User: The target is the DUF4259 domain-containing protein from Micrococcaceae.

Target sequence: MSTLSEFFIADHRSAVAHAKALDARTAPPAQLPRLEVPDLTDLDVEILAELAAKTVHATGTECELGLVDIELDTLFVVPEAVSAVFAELKDLEDQEEVAVLAADWARTEEMATTAEVTEPLVRALSELASGADEDAMINLYFWAE

Starting binder: MSERNRRILEIVERIYEVMREEIIELIYKYGEEDPKLRYRLVRLLKRARHAYKAIKKYLERHS

Model: Every structure and binding outcome here is a prediction from a modeled interface, not a measurement.

User: Binder K53, in helix 2, hydrogen-bonds to the backbone of target E145. Does K53M compromise predicted binding?

Model: No, it roughly matches the start, which remains the baseline, our best design so far. Methionine gives up the bond and packs against target T41, which may compensate.

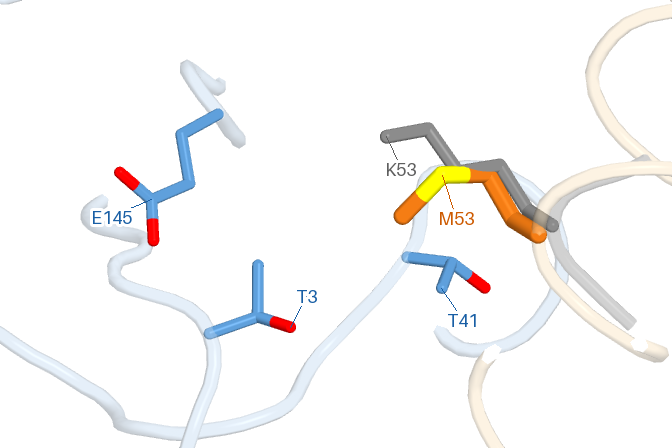
K53M near target T41 and E145, with the old side chain gray, the new one orange and target residues blue. Here and below, any dashes link polar atoms that lie close in one sampled model; only those that persist from model to model count as bonds in the text.

User: R20, in helix 1, bonds to target E71's backbone and forms a salt bridge with D73. H50, in helix 2, bonds to target D42 and touches L43. How's predicted binding affected by R20F with H50L?

Model: Very negatively, and no reliable pose emerges. Both mutations put hydrophobic groups beside acids, a likely mismatch, though their effects can't be separated.

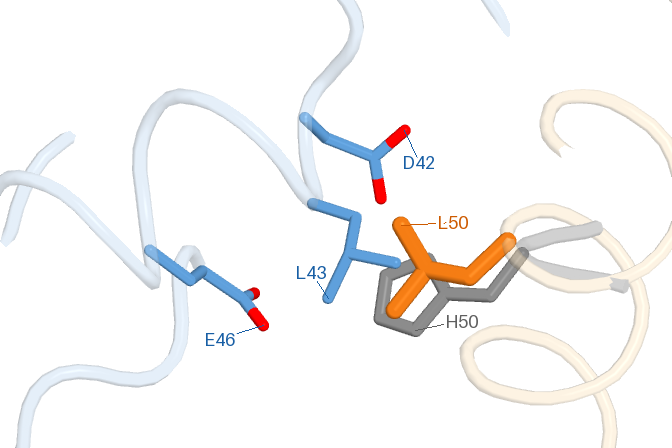
H50L overlaid on the baseline pose, near target D42, L43 and E46.

User: R61, near the binder's C-terminus, bonds to the backbone of target E110 and M111. Is predicted binding gained or reduced with R61L?

Model: Sharply reduced, with no dependable pose. Leucine can't make those bonds, which may matter in this particular sequence, but the cause is uncertain.

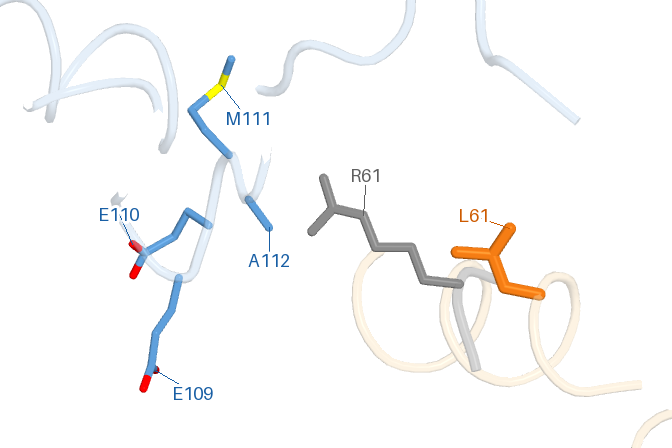
R61L beside target E109 through A112.

User: K56, in helix 2, only grazes target T3. Does K56E compromise modeled binding?

Model: No, it's an improvement, and becomes the baseline. Glutamate also just grazes T3, so local contacts don't explain it. The benefit may be indirect: binder K46, R49 and R61 gain contacts with target F76, E145 and A112, respectively.

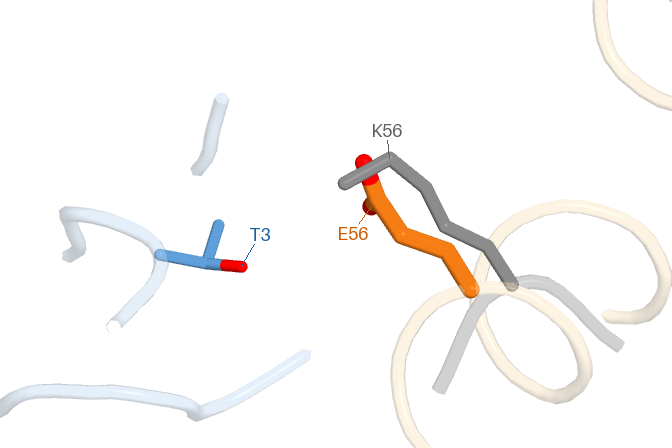
K56E beside target T3.

User: L45, in helix 2, rests against target L67. How's predicted binding affected by L45Y?

Model: It isn't, really, so leucine stays. Tyrosine keeps L67, reaches target I70 and D73, and bonds to I70's backbone. There seems to be room for a ring, but no reward.

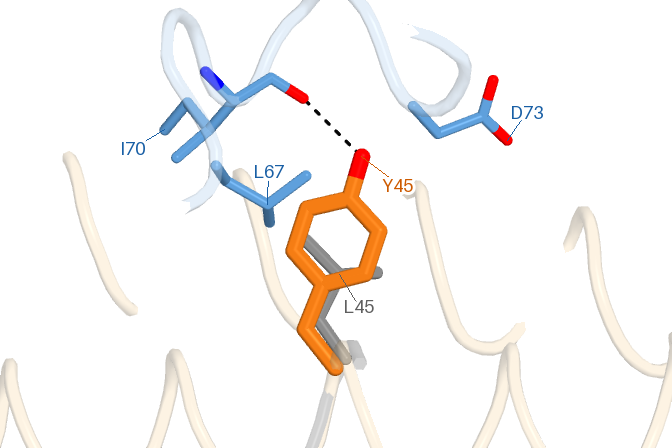
L45Y with target L67, I70 and D73.

User: I24, in helix 1, packs against target I70. Is modeled binding gained or reduced with I24V?

Model: Neither; it's about unchanged, and the baseline stands. Valine only brushes I70, and binder R20 and K57 each lose a backbone bond. Other binder residues covering I70 probably suffice.

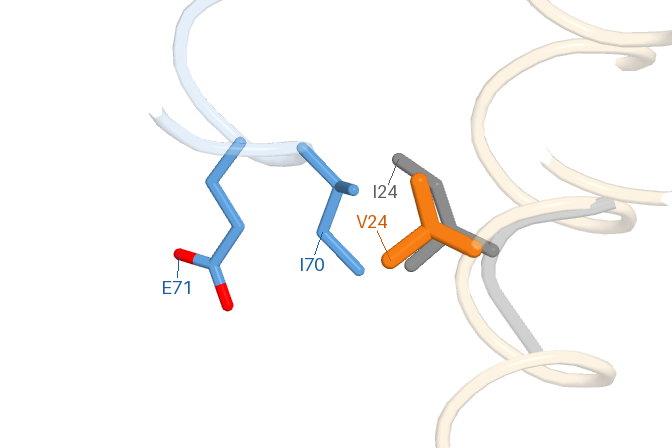
I24V near target I70 and E71.

User: Does R20K with I24Q, changing those same contacts to target E71, D73 and I70, compromise predicted binding?

Model: Yes, it compromises it. Lysine keeps the D73 salt bridge but loses the E71 bond, while glutamine touches I70 and bonds to its backbone. Binder R49, K53 and R61 also lose packing, so the fit may loosen overall. Neither mutation can be singled out.

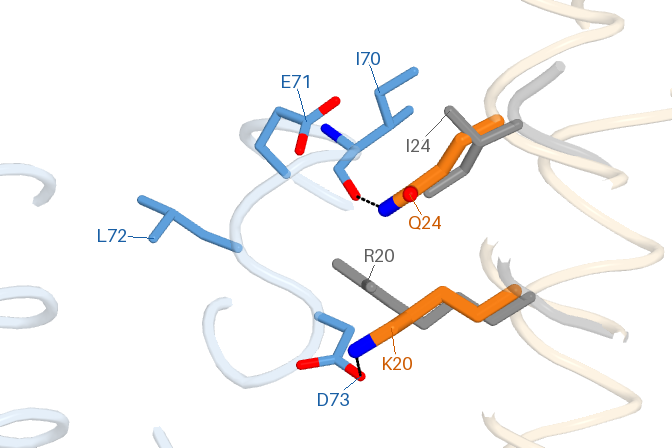
R20K and I24Q beside target I70 through D73.

User: How's predicted binding affected by R20E alone, at the salt bridge to target D73?

Model: Very negatively, leaving no credible pose. A negative charge facing target E71 and D73 probably turns attraction into repulsion.

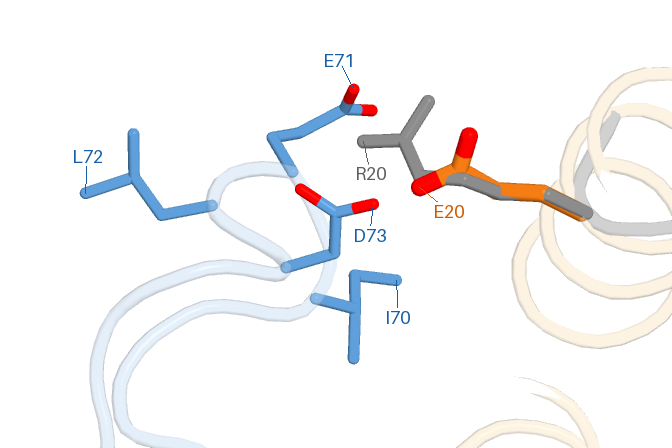
R20E overlaid on the baseline pose, near target I70 through D73.

User: R49, in helix 2, pairs with target D42 and D73, packs against F76, and bonds to the backbone of D73, A144 and E145. Is modeled binding gained or reduced with R49V?

Model: Greatly reduced, and the pose becomes uncertain. Short, nonpolar valine presumably can't replace a long, charged side chain linking so many partners.

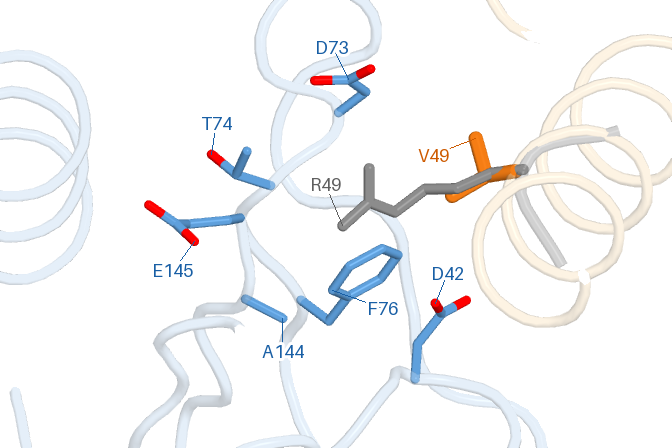
R49V overlaid on the baseline pose, near target D42, D73, F76, A144 and E145.

User: Does H50R, replacing the histidine against target D42 and L43, compromise predicted binding?

Model: No, it about matches the baseline and isn't kept. Arginine still touches L43 and pairs with target D42 and E46, but binder R49 and K46 lose their bridges to those acids. It seems to take over its neighbors' partners.

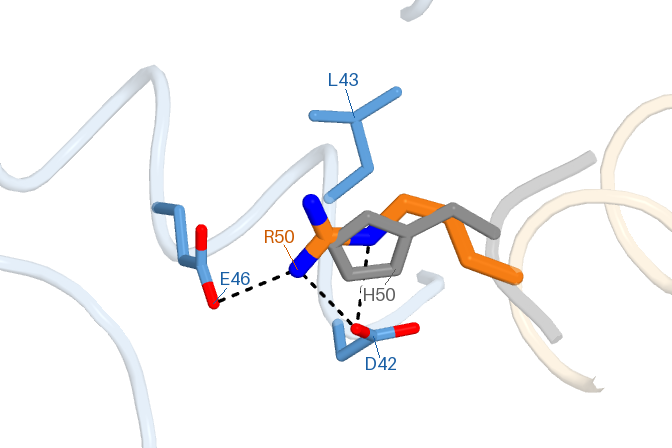
H50R with target D42, L43 and E46.

User: In the baseline, K53 touches target T41 as well as bonding to E145. How's predicted binding affected by K53H?

Model: Very negatively, with no trustworthy pose. Since methionine was tolerated earlier, lost charge alone is an unlikely explanation. This spot may need a long, flexible chain.

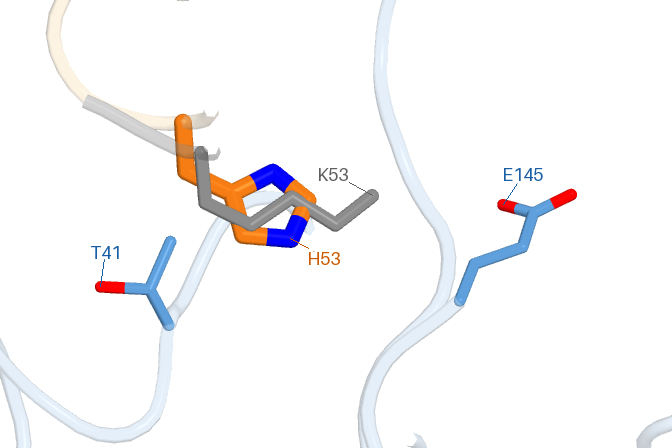
K53H near target T41 and E145.

User: Is modeled binding gained or reduced with R20G plus K53M, changing the residues facing target E71 and D73, and T41 and E145?

Model: Heavily reduced, without a reliable pose. Glycine removes the salt bridge and can destabilize a helix. That makes R20G the likelier cause, though K53M was tolerated alone only in the starting sequence.

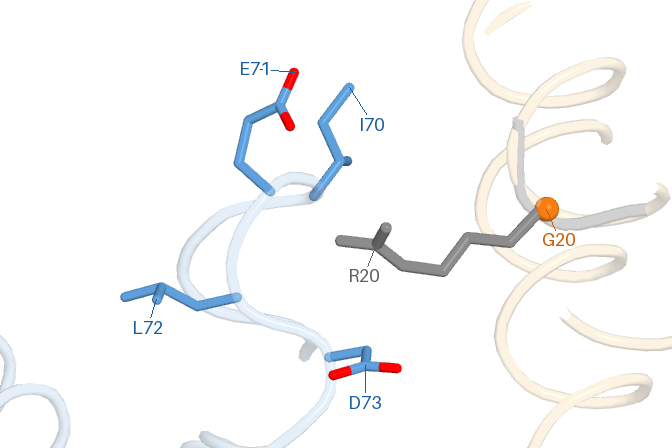
R20G overlaid on the baseline pose, near target I70 through D73.

User: H50 bonds to target D42, and E60, late in helix 2, sits near the like-charged target D39. Does H50T with E60R compromise predicted binding?

Model: No, it's a large improvement, and both join K56E in the baseline. Threonine keeps the D42 bond and packs against D42 and L43, while binder K46 gains a D42 salt bridge and binder V42 reaches target I70. R60 makes no lasting contact. A snugger fit and relief of repulsion could each contribute, but neither mutation is tested alone.

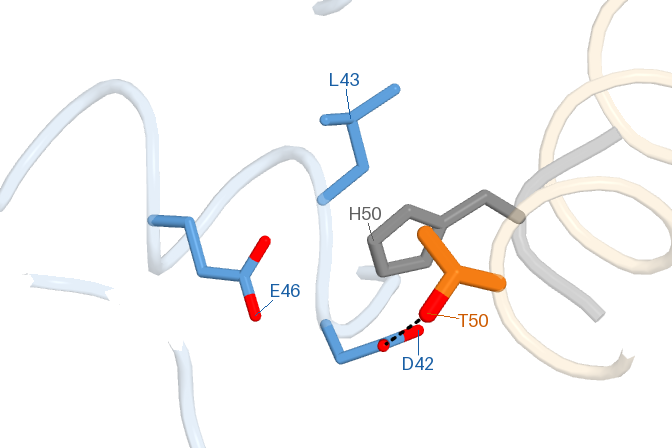
H50T with target D42, L43 and E46.

User: Y16, in helix 1, bonds to target D73, and L45 now touches target L67 and I70. How's modeled binding affected by Y16D with L45M?

Model: Negatively. Methionine keeps both contacts, whereas aspartate makes no stable one, and binder R49 switches its salt bridge from target D42 to D73. Replacing a D73 partner with an acid is the more plausible cause, though it isn't isolated.

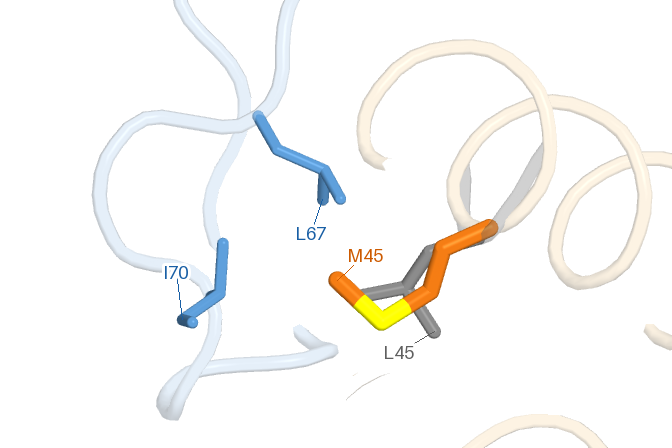
L45M against target L67 and I70.

User: R61 now bonds only to target E110's backbone. Is predicted binding gained or reduced with R61L on this baseline?

Model: Neither; it's essentially unchanged, and R61 stays. Leucine skims E110, while binder R60 forms a salt bridge with target D39. That neighbor may cushion a mutation that was very costly in the starting design.

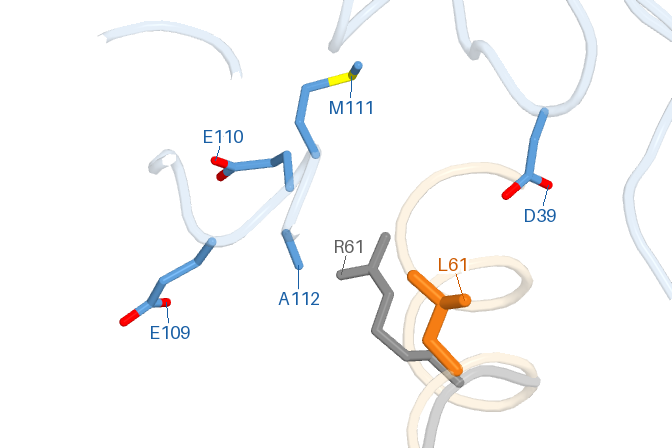
R61L near target D39 and E109 through A112.

User: I27, in helix 1, packs against target I70. Does I27T with R61Q, again changing the E110 contact, compromise modeled binding?

Model: No, it about matches the baseline, which stands. Threonine, branched like isoleucine, still touches I70, and glutamine lightly brushes target E109 through A112. Both positions now appear forgiving.

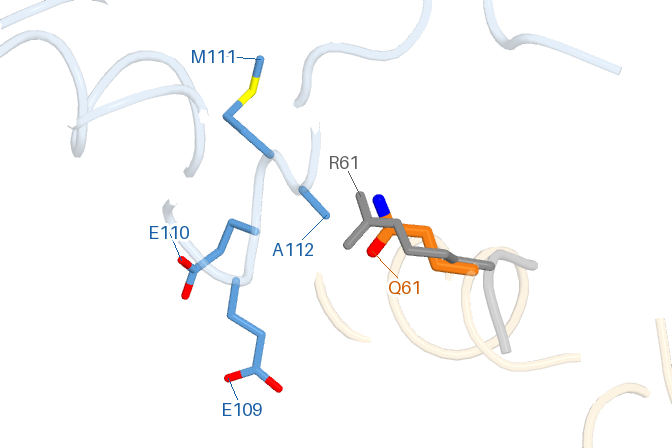
R61Q beside target E109 through A112.

User: R49 still ties together target D42, D73, F76, A144 and E145. How's predicted binding affected by R49E?

Model: Very negatively, with no convincing pose. Glutamate likely repels the surrounding acids and, like valine, can't donate arginine's hydrogen bonds.

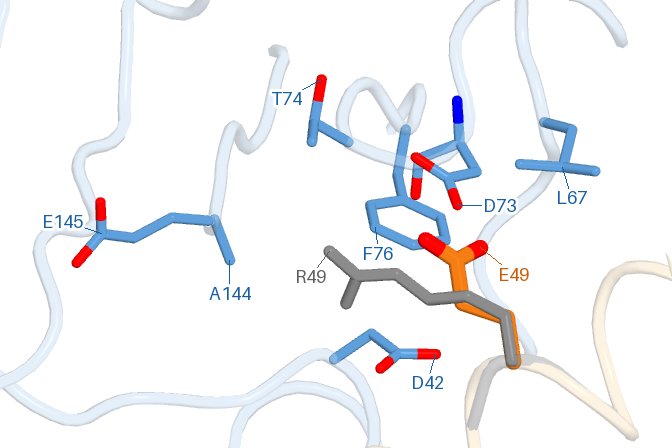
R49E overlaid on the baseline pose, near target D42, D73, F76, A144 and E145.

User: K46, in helix 2, pairs with target D42, E46 and E64 and packs against L65, L67 and F76. R61 bonds to target E110. Is modeled binding gained or reduced with K46I plus R61V?

Model: Sharply reduced. Isoleucine touches only target G66 and L67, and valine has no lasting partner. Because this baseline tolerates other mutations at 61, losing lysine's salt bridges is the likelier cause.

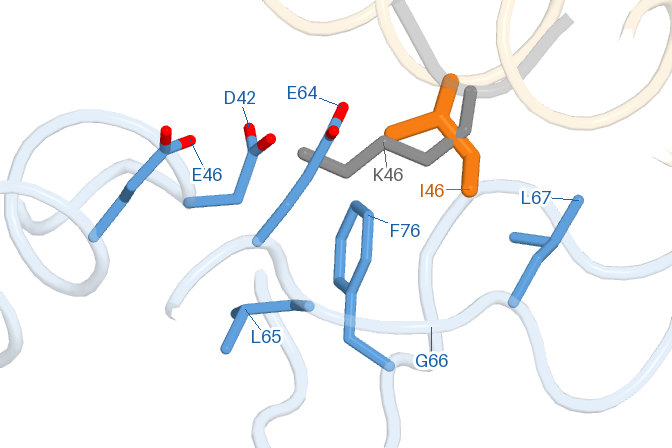
K46I among target D42, E46, E64, L67 and F76.

User: Binder R43, in helix 2, forms a salt bridge with target E64. Does R43I compromise predicted binding?

Model: No, it roughly matches the baseline and isn't adopted. Isoleucine makes no stable contact, but binder K46 and R47 also pair with E64, probably making this bridge redundant.

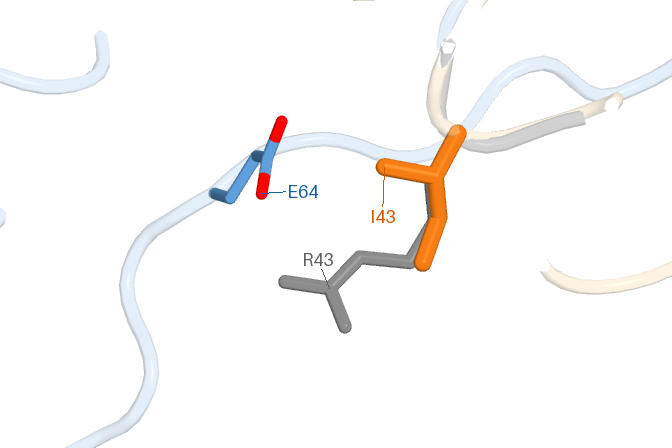
R43I near target E64.

User: Which design is best overall, and what does this target want?

Model: The best carries H50T, K56E and E60R, and is predicted to bind far better than the start, with a confident interface.

Final binder: MSERNRRILEIVERIYEVMREEIIELIYKYGEEDPKLRYRLVRLLKRARTAYKAIEKYLRRHS

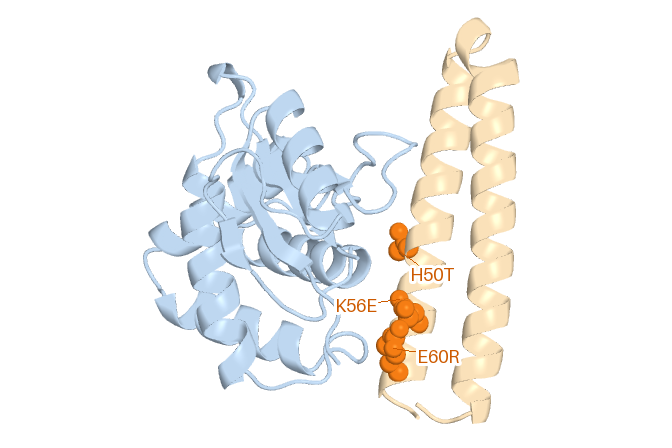
The final complex, with the target pale blue, the binder pale orange and the changed side chains as orange spheres.

The predictions favor long, positive side chains facing the target's acids. Binder R49 is central, reaching target D42, F76 and nearby backbone, and R20 pairs with target D73. Binder K46 appears similarly important, though it is only changed alongside another residue. Binder Y16 and K57 add polar contacts, and position 53 seems to need length and flexibility.

Binder I27, Y28, V42 and L45 cover the hydrophobic patch at target L67 and I70, where extra bulk at 45 brings no predicted gain. The favored design combines a small hydrogen-bonding residue at 50 with arginine at 60, and has glutamate at 56 for reasons that remain unclear. Position 43 is tolerant, as is 61 in the later baseline.

The predictions argue against acids or uncharged replacements at 20 and 49, histidine at 53, and probably an acid at 16 or a hydrophobic residue at 46.